# Mutating a minibinder against a putative restriction endonuclease domain

The target is a putative restriction endonuclease domain-containing protein from Oscillatoriophycideae.

Target sequence: MIGTTESVSLDRYRQTEQVCESRHEYHDGEVWEMPGASLNHNTIVVNLIARLKSCQTPPPLRLFSSDMRLWIPDYRRGLYPDIMVVLGDVLLNGDRDDEILNPSLIIEVLSPSTATFDRGDKFLFYRSIPQFQDYLLISQSDYRLEHYHRTSASQWLFEDYLSRNCEILLPSLGITLNGEDIYADVQIST

Starting binder: MAVFDTLEEAIEDLRRHPSPNIQFIIKVGDLYVTVYDASEDPEEFLRLYGLLNTPEEVRRLARR

Computed backbone of the complex, before any changes:
Amino acid sequence: MIGTTESVSLDRYRQTEQVCESRHEYHDGEVWEMPGASLNHNTIVVNLIARLKSCQTPPPLRLFSSDMRLWIPDYRRGLYPDIMVVLGDVLLNGDRDDEILNPSLIIEVLSPSTATFDRGDKFLFYRSIPQFQDYLLISQSDYRLEHYHRTSASQWLFEDYLSRNCEILLPSLGITLNGEDIYADVQIST
Amino acid sequence: MAVFDTLEEAIEDLRRHPSPNIQFIIKVGDLYVTVYDASEDPEEFLRLYGLLNTPEEVRRLARR
């Protein structure tokens, strides 16, 4: 290990990622394996996908799950958010068909192993995306949702919701999600 | 910290207090709290504000 650790090139990461059984994030030369998802995590994601697919938006939305890679050029990060929403045309990275650039909404379902990163560095990386307007963080261990909405290039409105009996307006999409739908069939210990 | 009744006032307040770092508006009930510079530990600062301040506490701290 001494003096021999090399960063992984982006081309090498992409080649390896095409054949791997699991997903790995790319962090400017480092490759990190993504943790597995719990039953609660999966249930929340399914509920969100069902609700978002039922929405009518102008322009139409494109919805992506955690198998679609987000490329963030400013930080040289390749990530897999739990849910990404693009309004209108999907912008791809160069001639590739497996890296998108332009989500307006990102949703992360928090786990103990990822929560600090999702609130900290991931939010920093996501804020560099010009189209990124809404960030929703959803706890799987209590009824807590955190919403960040961009009000200008460097300014964000933050609101949290501490009950499943809530409605969350997502201004980028012009839609409202409700906590009862998000947490349907989710079992949370008190 | 400054406290406003409308999002428009909070946005204007931040415009008058520019920062090279990230700024937040925290919604607490019907009130909007401006944070001029959250660069050092923005996650912990926002969590503390979101978890510890009720609308009643924010009104008590406000000078309005």

Every structure and binding effect described here comes from computational prediction rather than measurement.

## Round 1

If I mutate the binder's aspartate 37 to serine, at a loop position with no lasting target contact, does predicted binding go down?

No, it goes up, and this variant becomes the parent sequence. Ser37 has no stable contact either, but binder Phe45 now meets target Phe158, and binder Leu46 meets target Arg119. The benefit is probably indirect.

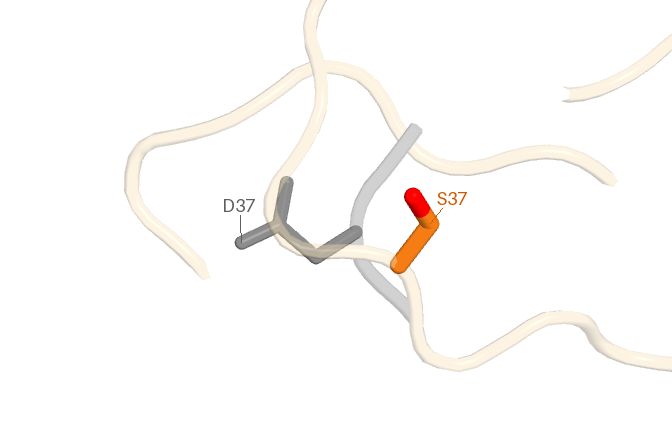
Aspartate 37 to serine, old side chain gray and new orange, with no target residue (blue in close-ups) near enough to draw. These views use one predicted model apiece and draw its polar contacts as dashes; only those that persist from model to model count as bonds in the text.

## Round 2

Following tyrosine 32 to phenylalanine and glutamate 43 to lysine, how does the binder compare with its parent? Tyr32, on the second strand, rests against target Leu157; Glu43, on the second helix, grazes target Thr116 and Arg119.

It is predicted to bind better, and both mutations are kept. Phe32 retains the Leu157 contact. Lys43 reaches target Phe158 and forms a salt bridge with target Glu146, though it approaches the target's positive Arg119 and Arg144. Either the bridge or the more hydrophobic ring could explain the gain.

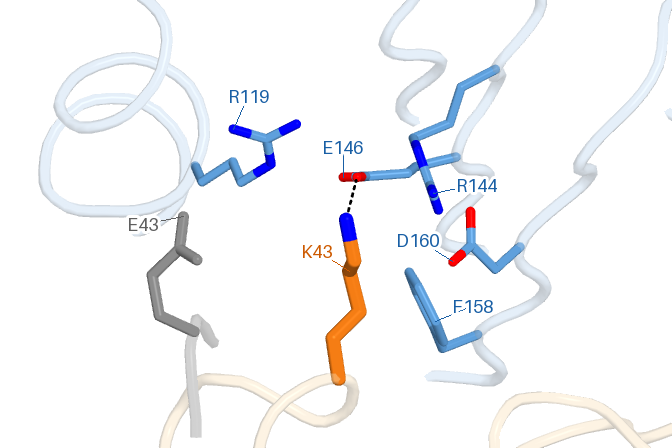
Glutamate 43 to lysine amid target Arg119, Arg144, Glu146 and Phe158, with the old binder overlaid on the new pose.

## Round 3

Is binding lost with glutamine 23 to histidine and phenylalanine 32 to isoleucine? Gln23, on the first strand, pairs its backbone with target Ser154 and Trp156 and hydrogen-bonds to target Gln155. Phe32 covers target Leu157.

Yes, predicted binding declines steeply, and the parent stays. The binder can no longer be placed reliably. Losing the glutamine's hydrogen bond, the phenyl ring or both may be responsible.

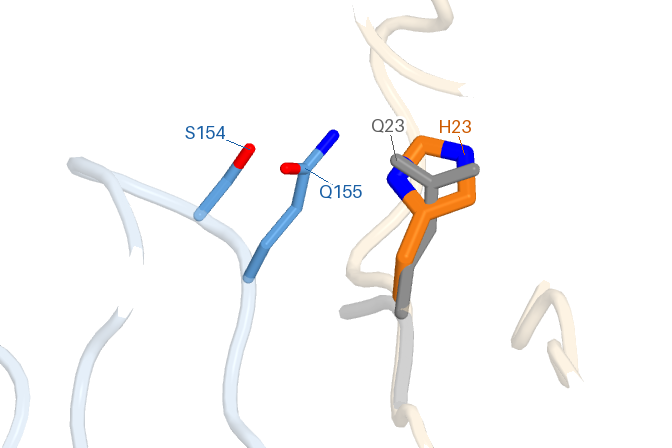
Glutamine 23 to histidine beside target Ser154 and Gln155.

## Round 4

Does phenylalanine 32 to valine alone, opposite target Leu157, help or harm binding?

It harms predicted binding badly and is dropped. No dependable binding arrangement emerges. Since tyrosine and phenylalanine both reach Leu157, a short, branched side chain probably leaves this spot underfilled.

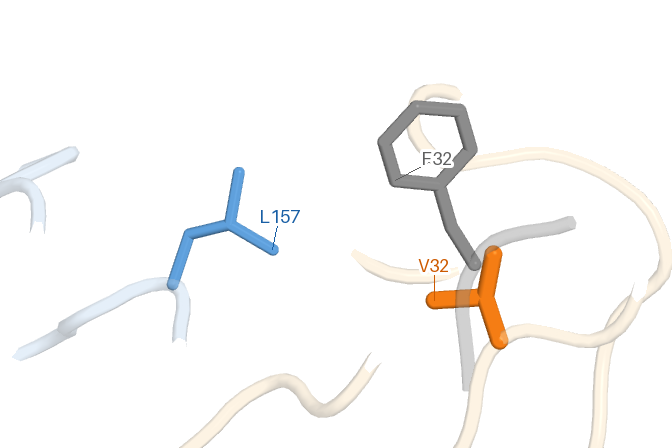
Phenylalanine 32 to valine beside target Leu157.

## Round 5

Would isoleucine 26 to tyrosine with proline 42 to tryptophan count as affinity maturation? Ile26, on the first strand, brushes target Phe158; Pro42, on the second helix, lies against target Tyr148 and Phe158.

No, predicted affinity erodes, so neither is kept. Tyr26 sits more firmly on Phe158, but Trp42 finds no stable partner. The bulky indole may not fit where the compact proline does.

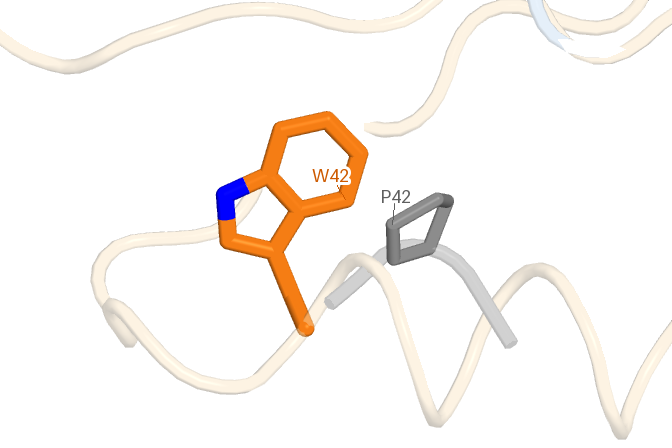
Proline 42 to tryptophan, with the old binder overlaid on the new pose and no target residue close enough to show.

## Round 6

If I mutate isoleucine 22 to glutamate and asparagine 53 to isoleucine, does binding go down? Both occupy loops, Ile22 against target Arg127 and Trp156, and Asn53 just reaching target Leu162.

Yes, predicted binding drops sharply, and the parent stands. The binder's placement becomes uncertain. Glutamate could in principle pair with Arg127, but probably replaces hydrophobic contact with Trp156 poorly. Ile53 may also contribute.

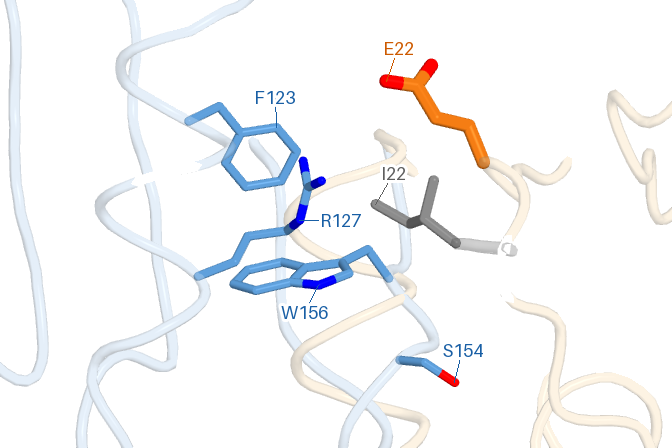
Isoleucine 22 to glutamate, superimposed on the parent's pose near target Phe123, Arg127 and Trp156.

## Round 7

Following isoleucine 11 to threonine and isoleucine 22 to arginine, how does binding compare with the parent's? Ile11, on the first helix, touches target Thr151, while Ile22 contacts target Arg127 and Trp156.

It is predicted to be far worse, and both are discarded. No convincing complex forms in the prediction. Each mutation removes hydrophobic surface, and Arg22 may also repel target Arg127.

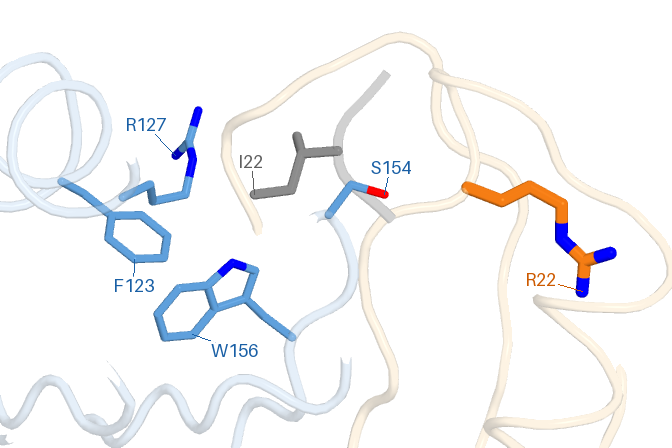
Isoleucine 22 to arginine, superimposed on the parent's pose near target Phe123, Arg127 and Trp156.

## Round 8

Is binding lost with isoleucine 25 to leucine and lysine 27 to arginine? These first-strand residues pair their backbones with the target strand at Trp156 and Phe158. Ile25 also contacts target Leu157, and Lys27 forms a salt bridge with target Glu159.

Yes, modelled binding declines, leaving the parent in place. The backbone bonds survive, but the binder shifts, and Arg27 touches Glu159 without the bridge. Even conservative replacements seem to disturb this strand's fit.

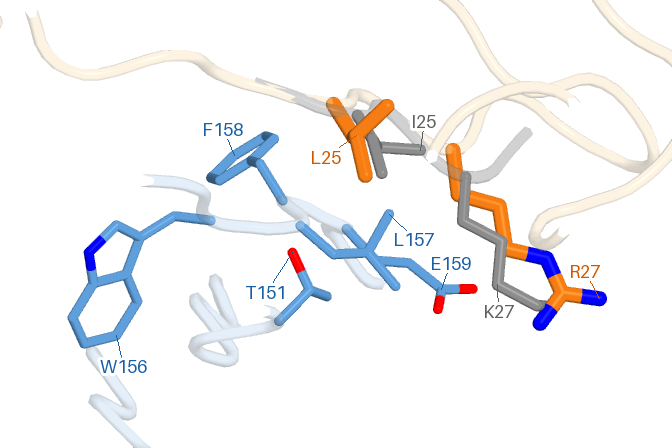
Isoleucine 25 to leucine and lysine 27 to arginine along target Trp156 through Glu159.

## Round 9

Taken together, do threonine 34 to proline, lysine 43 to glutamate and tyrosine 49 to lysine help or harm? Thr34 (second strand) and Tyr49 (second helix) lack persistent target contacts. Lys43 bridges to target Glu146, near target Arg119 and Arg144.

They help predicted binding greatly, and all three enter the parent sequence. Lys49 lies against target Phe158 and forms a salt bridge with target Asp160, while Pro34 and Glu43 have no steady partners. Binder Pro42 moves onto target Arg119 and Gly120, and binder Phe45 gains target Tyr148. The new bridge, relieved repulsion and resettled helix could all contribute.

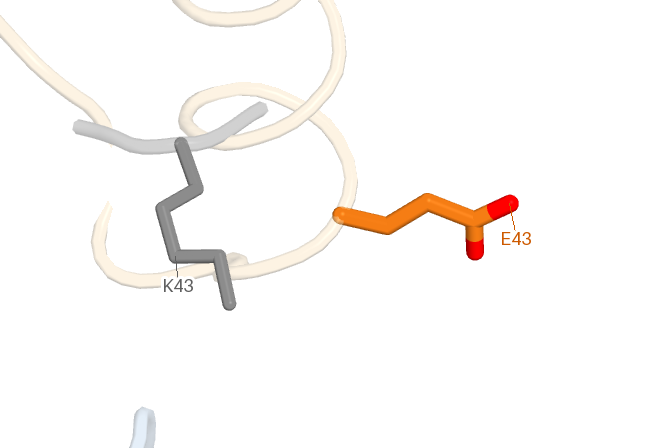
Lysine 43 to glutamate, with the old binder overlaid on the new pose and no target residue within drawing range.

## Round 10

Would phenylalanine 24 to tryptophan mature affinity? This first-strand ring nestles among target Phe123, Tyr148 and Trp156.

No, computed affinity erodes severely, so Phe24 stays. Trp24 touches the same aromatics, but binder Pro42 and Leu46 lose contact with target Arg119. The larger ring may wedge the second helix away.

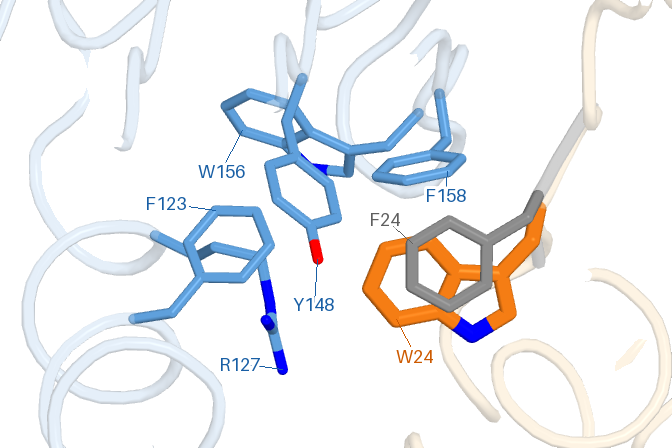
Phenylalanine 24 to tryptophan among target Phe123, Tyr148 and Trp156.

## Round 11

If I mutate leucine 14 to arginine and isoleucine 22 to arginine, does binding go down? Leu14, on the first helix, leans on target Gln155, and Ile22 on target Arg127 and Trp156.

Yes, it plunges in the prediction, and neither is retained. The binder docks differently, with Arg14 bridging to target Asp160 and Arg22 skimming target Glu159. The new salt bridge apparently cannot replace the original packing.

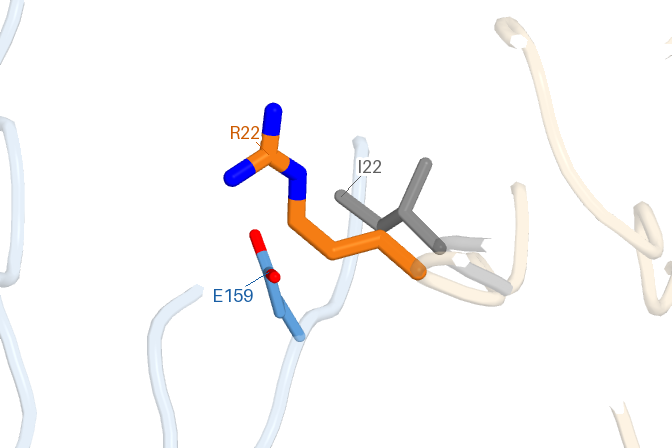
Isoleucine 22 to arginine near target Glu159, with the old binder overlaid on the new pose.

## Round 12

Following phenylalanine 45 to tyrosine, where the second helix meets target Tyr148 and Phe158, how does the binder compare with its parent?

It is expected to bind far worse, so Phe45 remains. Tyr45 touches and hydrogen-bonds to Tyr148 but loses Phe158. Accommodating the hydroxyl probably pulls the ring out of its hydrophobic seat.

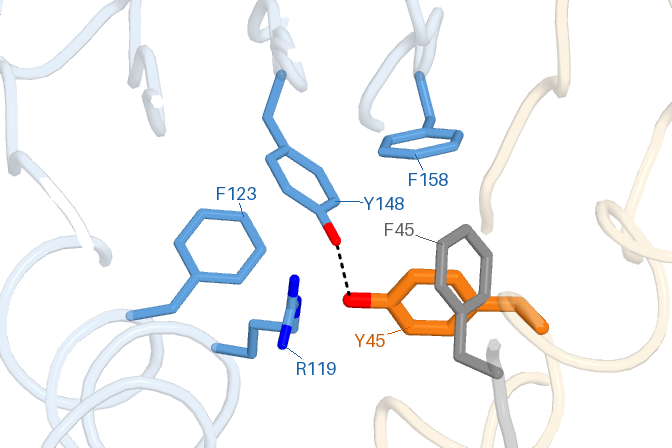
Phenylalanine 45 to tyrosine near target Arg119, Phe123, Tyr148 and Phe158.

## Round 13

Is binding lost with phenylalanine 45 to glycine, leucine 46 to isoleucine and lysine 49 to asparagine? On the second helix, Phe45 contacts target Tyr148 and Phe158, Leu46 touches target Arg119, and Lys49 bridges to target Asp160.

Yes, predicted binding falls a long way, and the parent is unchanged. Gly45 makes only glancing contacts, Ile46 meets target Phe123 and the Arg119 backbone, and Asn49 touches target Glu146. These probably cannot offset the missing ring and salt bridge.

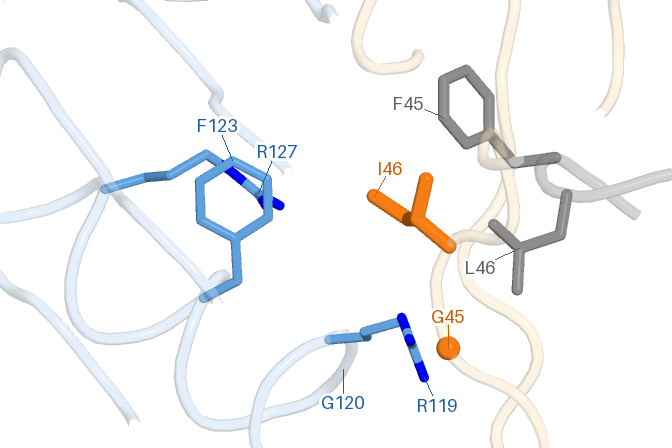
Leucine 46 to isoleucine and phenylalanine 45 to glycine near target Arg119, Gly120 and Phe123, with the old binder overlaid on the new pose.

## Round 14

Do leucine 7 to isoleucine, arginine 15 to glutamine and lysine 27 to aspartate help or harm? On the first helix, Leu7 contacts target Leu157 and Arg15 grazes target Gln155; Lys27 pairs with target Glu159.

They greatly harm modelled binding and are set aside. Ile7 and Gln15 keep similar contacts. Asp27 retains its backbone bond but puts negative charge beside Glu159, making repulsion the likeliest cause, though it is not tested alone.

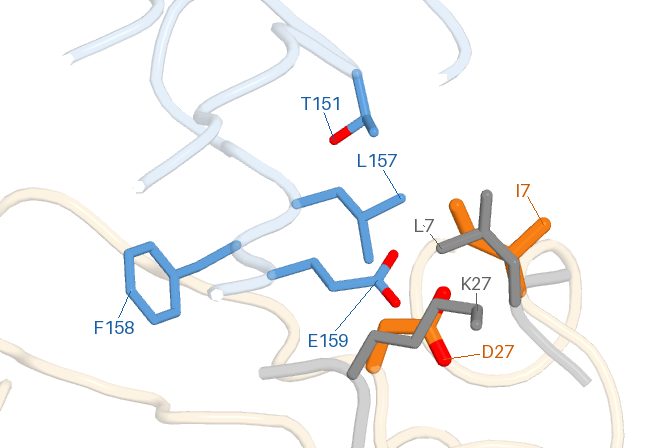
Lysine 27 to aspartate and leucine 7 to isoleucine near target Leu157, Phe158 and Glu159.

## Round 15

Would leucine 14 to glutamate with isoleucine 25 to phenylalanine be affinity-maturing? Leu14 rests on target Gln155, and Ile25 on target Leu157.

No, predicted affinity erodes heavily, and both are rejected. Glu14 scarcely reaches Gln155, while Phe25 keeps the backbone pairing and touches both target residues. Lost leucine packing or crowding by the ring may be responsible.

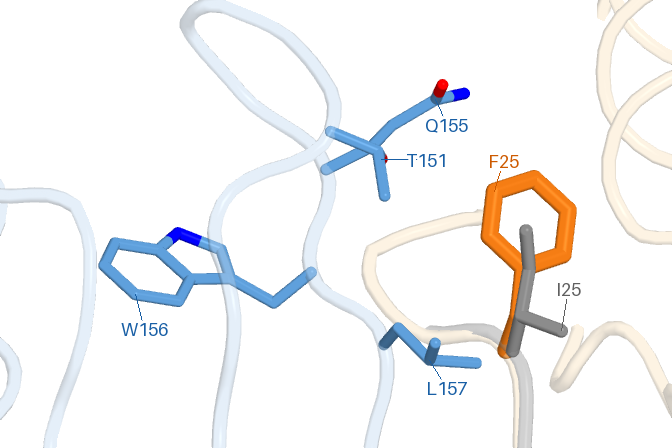
Isoleucine 25 to phenylalanine beside target Gln155, Trp156 and Leu157.

## Round 16

If I mutate leucine 14 to arginine and isoleucine 22 to threonine, does binding go down? The leucine contacts target Gln155, and the isoleucine target Arg127 and Trp156.

Yes, computed binding drops steeply, so the parent continues. Arg14 only brushes Gln155. Thr22 hydrogen-bonds to Arg127 but loses Trp156, suggesting that a polar contact compensates poorly for lost hydrophobic packing here.

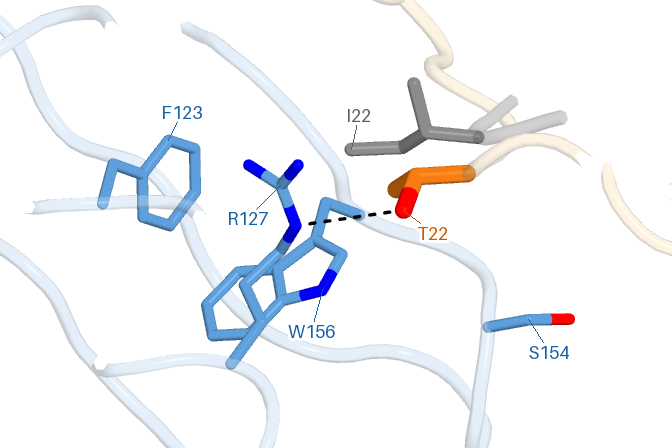
Isoleucine 22 to threonine near target Phe123, Arg127 and Trp156.

## Round 17

Following phenylalanine 45 to aspartate, opposite target Tyr148 and Phe158, how does binding compare with the parent's?

It is predicted to be much weaker, and the mutation is dropped. Asp45 holds no stable contact. Binder Leu46 takes over both rings, but binder Glu40 loses its salt bridge with target Arg127. A small, charged side chain seems ill suited to this aromatic patch.

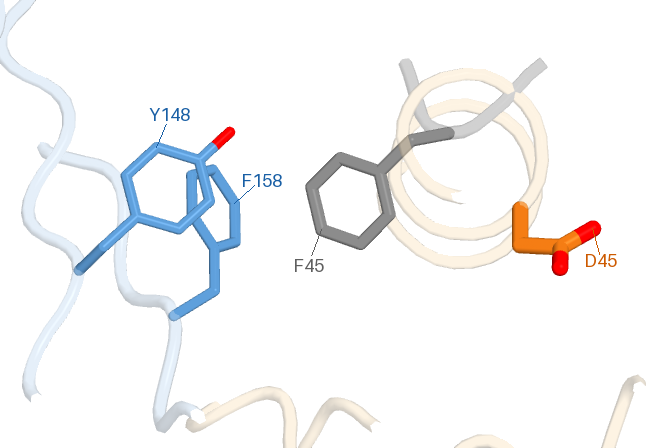
Phenylalanine 45 to aspartate near target Tyr148 and Phe158.

## Round 18

Is binding lost with isoleucine 25 to glutamate and leucine 46 to alanine? Ile25 pairs with the target strand and touches its Leu157; Leu46 lies against target Arg119.

Yes, predicted binding declines drastically, and neither is adopted. The binder has no trustworthy placement. Charge beside Leu157 and reduced helix packing are both plausible causes.

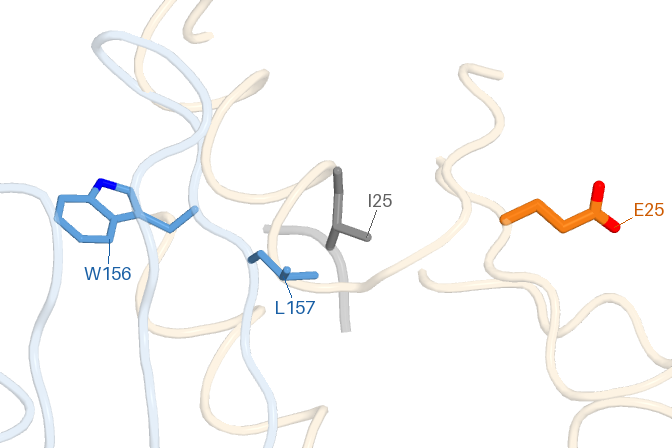
Isoleucine 25 to glutamate, superimposed on the parent's pose beside target Trp156 and Leu157.

## What the target wants

The best design comes from round 9 and is predicted to bind far better than the start. It carries tyrosine 32 to phenylalanine, threonine 34 to proline, aspartate 37 to serine and tyrosine 49 to lysine, with position 43 back to glutamate.

Final binder: MAVFDTLEEAIEDLRRHPSPNIQFIIKVGDLFVPVYSASEDPEEFLRLKGLLNTPEEVRRLARR

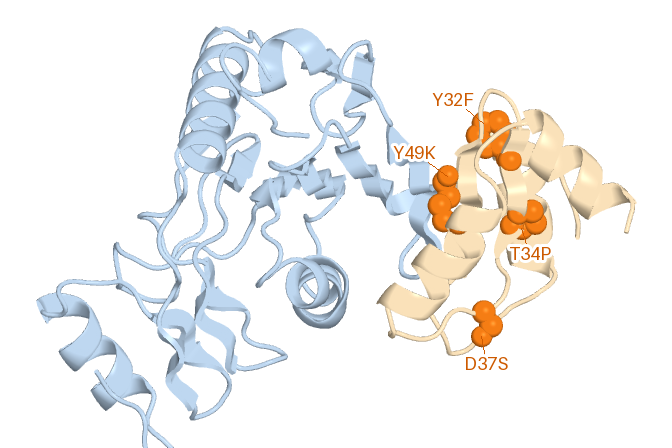
The final complex, target pale blue and binder pale orange, with side chains that differ from the start as orange spheres.

The predictions favor a binder strand whose Gln23, Ile25 and Lys27 pair with the target backbone from Ser154 to Phe158, flanked by closely fitted hydrophobic side chains. Single mutations give the clearest support to three phenylalanines: Phe24 among target Phe123, Tyr148 and Trp156, Phe32 on target Leu157, and Phe45 against target Tyr148 and Phe158.

Combined mutations suggest keeping aliphatic residues at binder positions 7, 11, 14, 22, 25 and 46, and compact proline at 42. Complementary charges complete the interface, with binder Lys27, Lys49 and Glu40 facing target Glu159, Asp160 and Arg127, respectively.

The predictions disfavor enlarging Phe24, shrinking Phe32, adding polarity at 14, 22, 25 or 45, and placing an acid at 27. A new hydrogen bond or salt bridge appears to be a poor trade whenever it costs existing hydrophobic packing.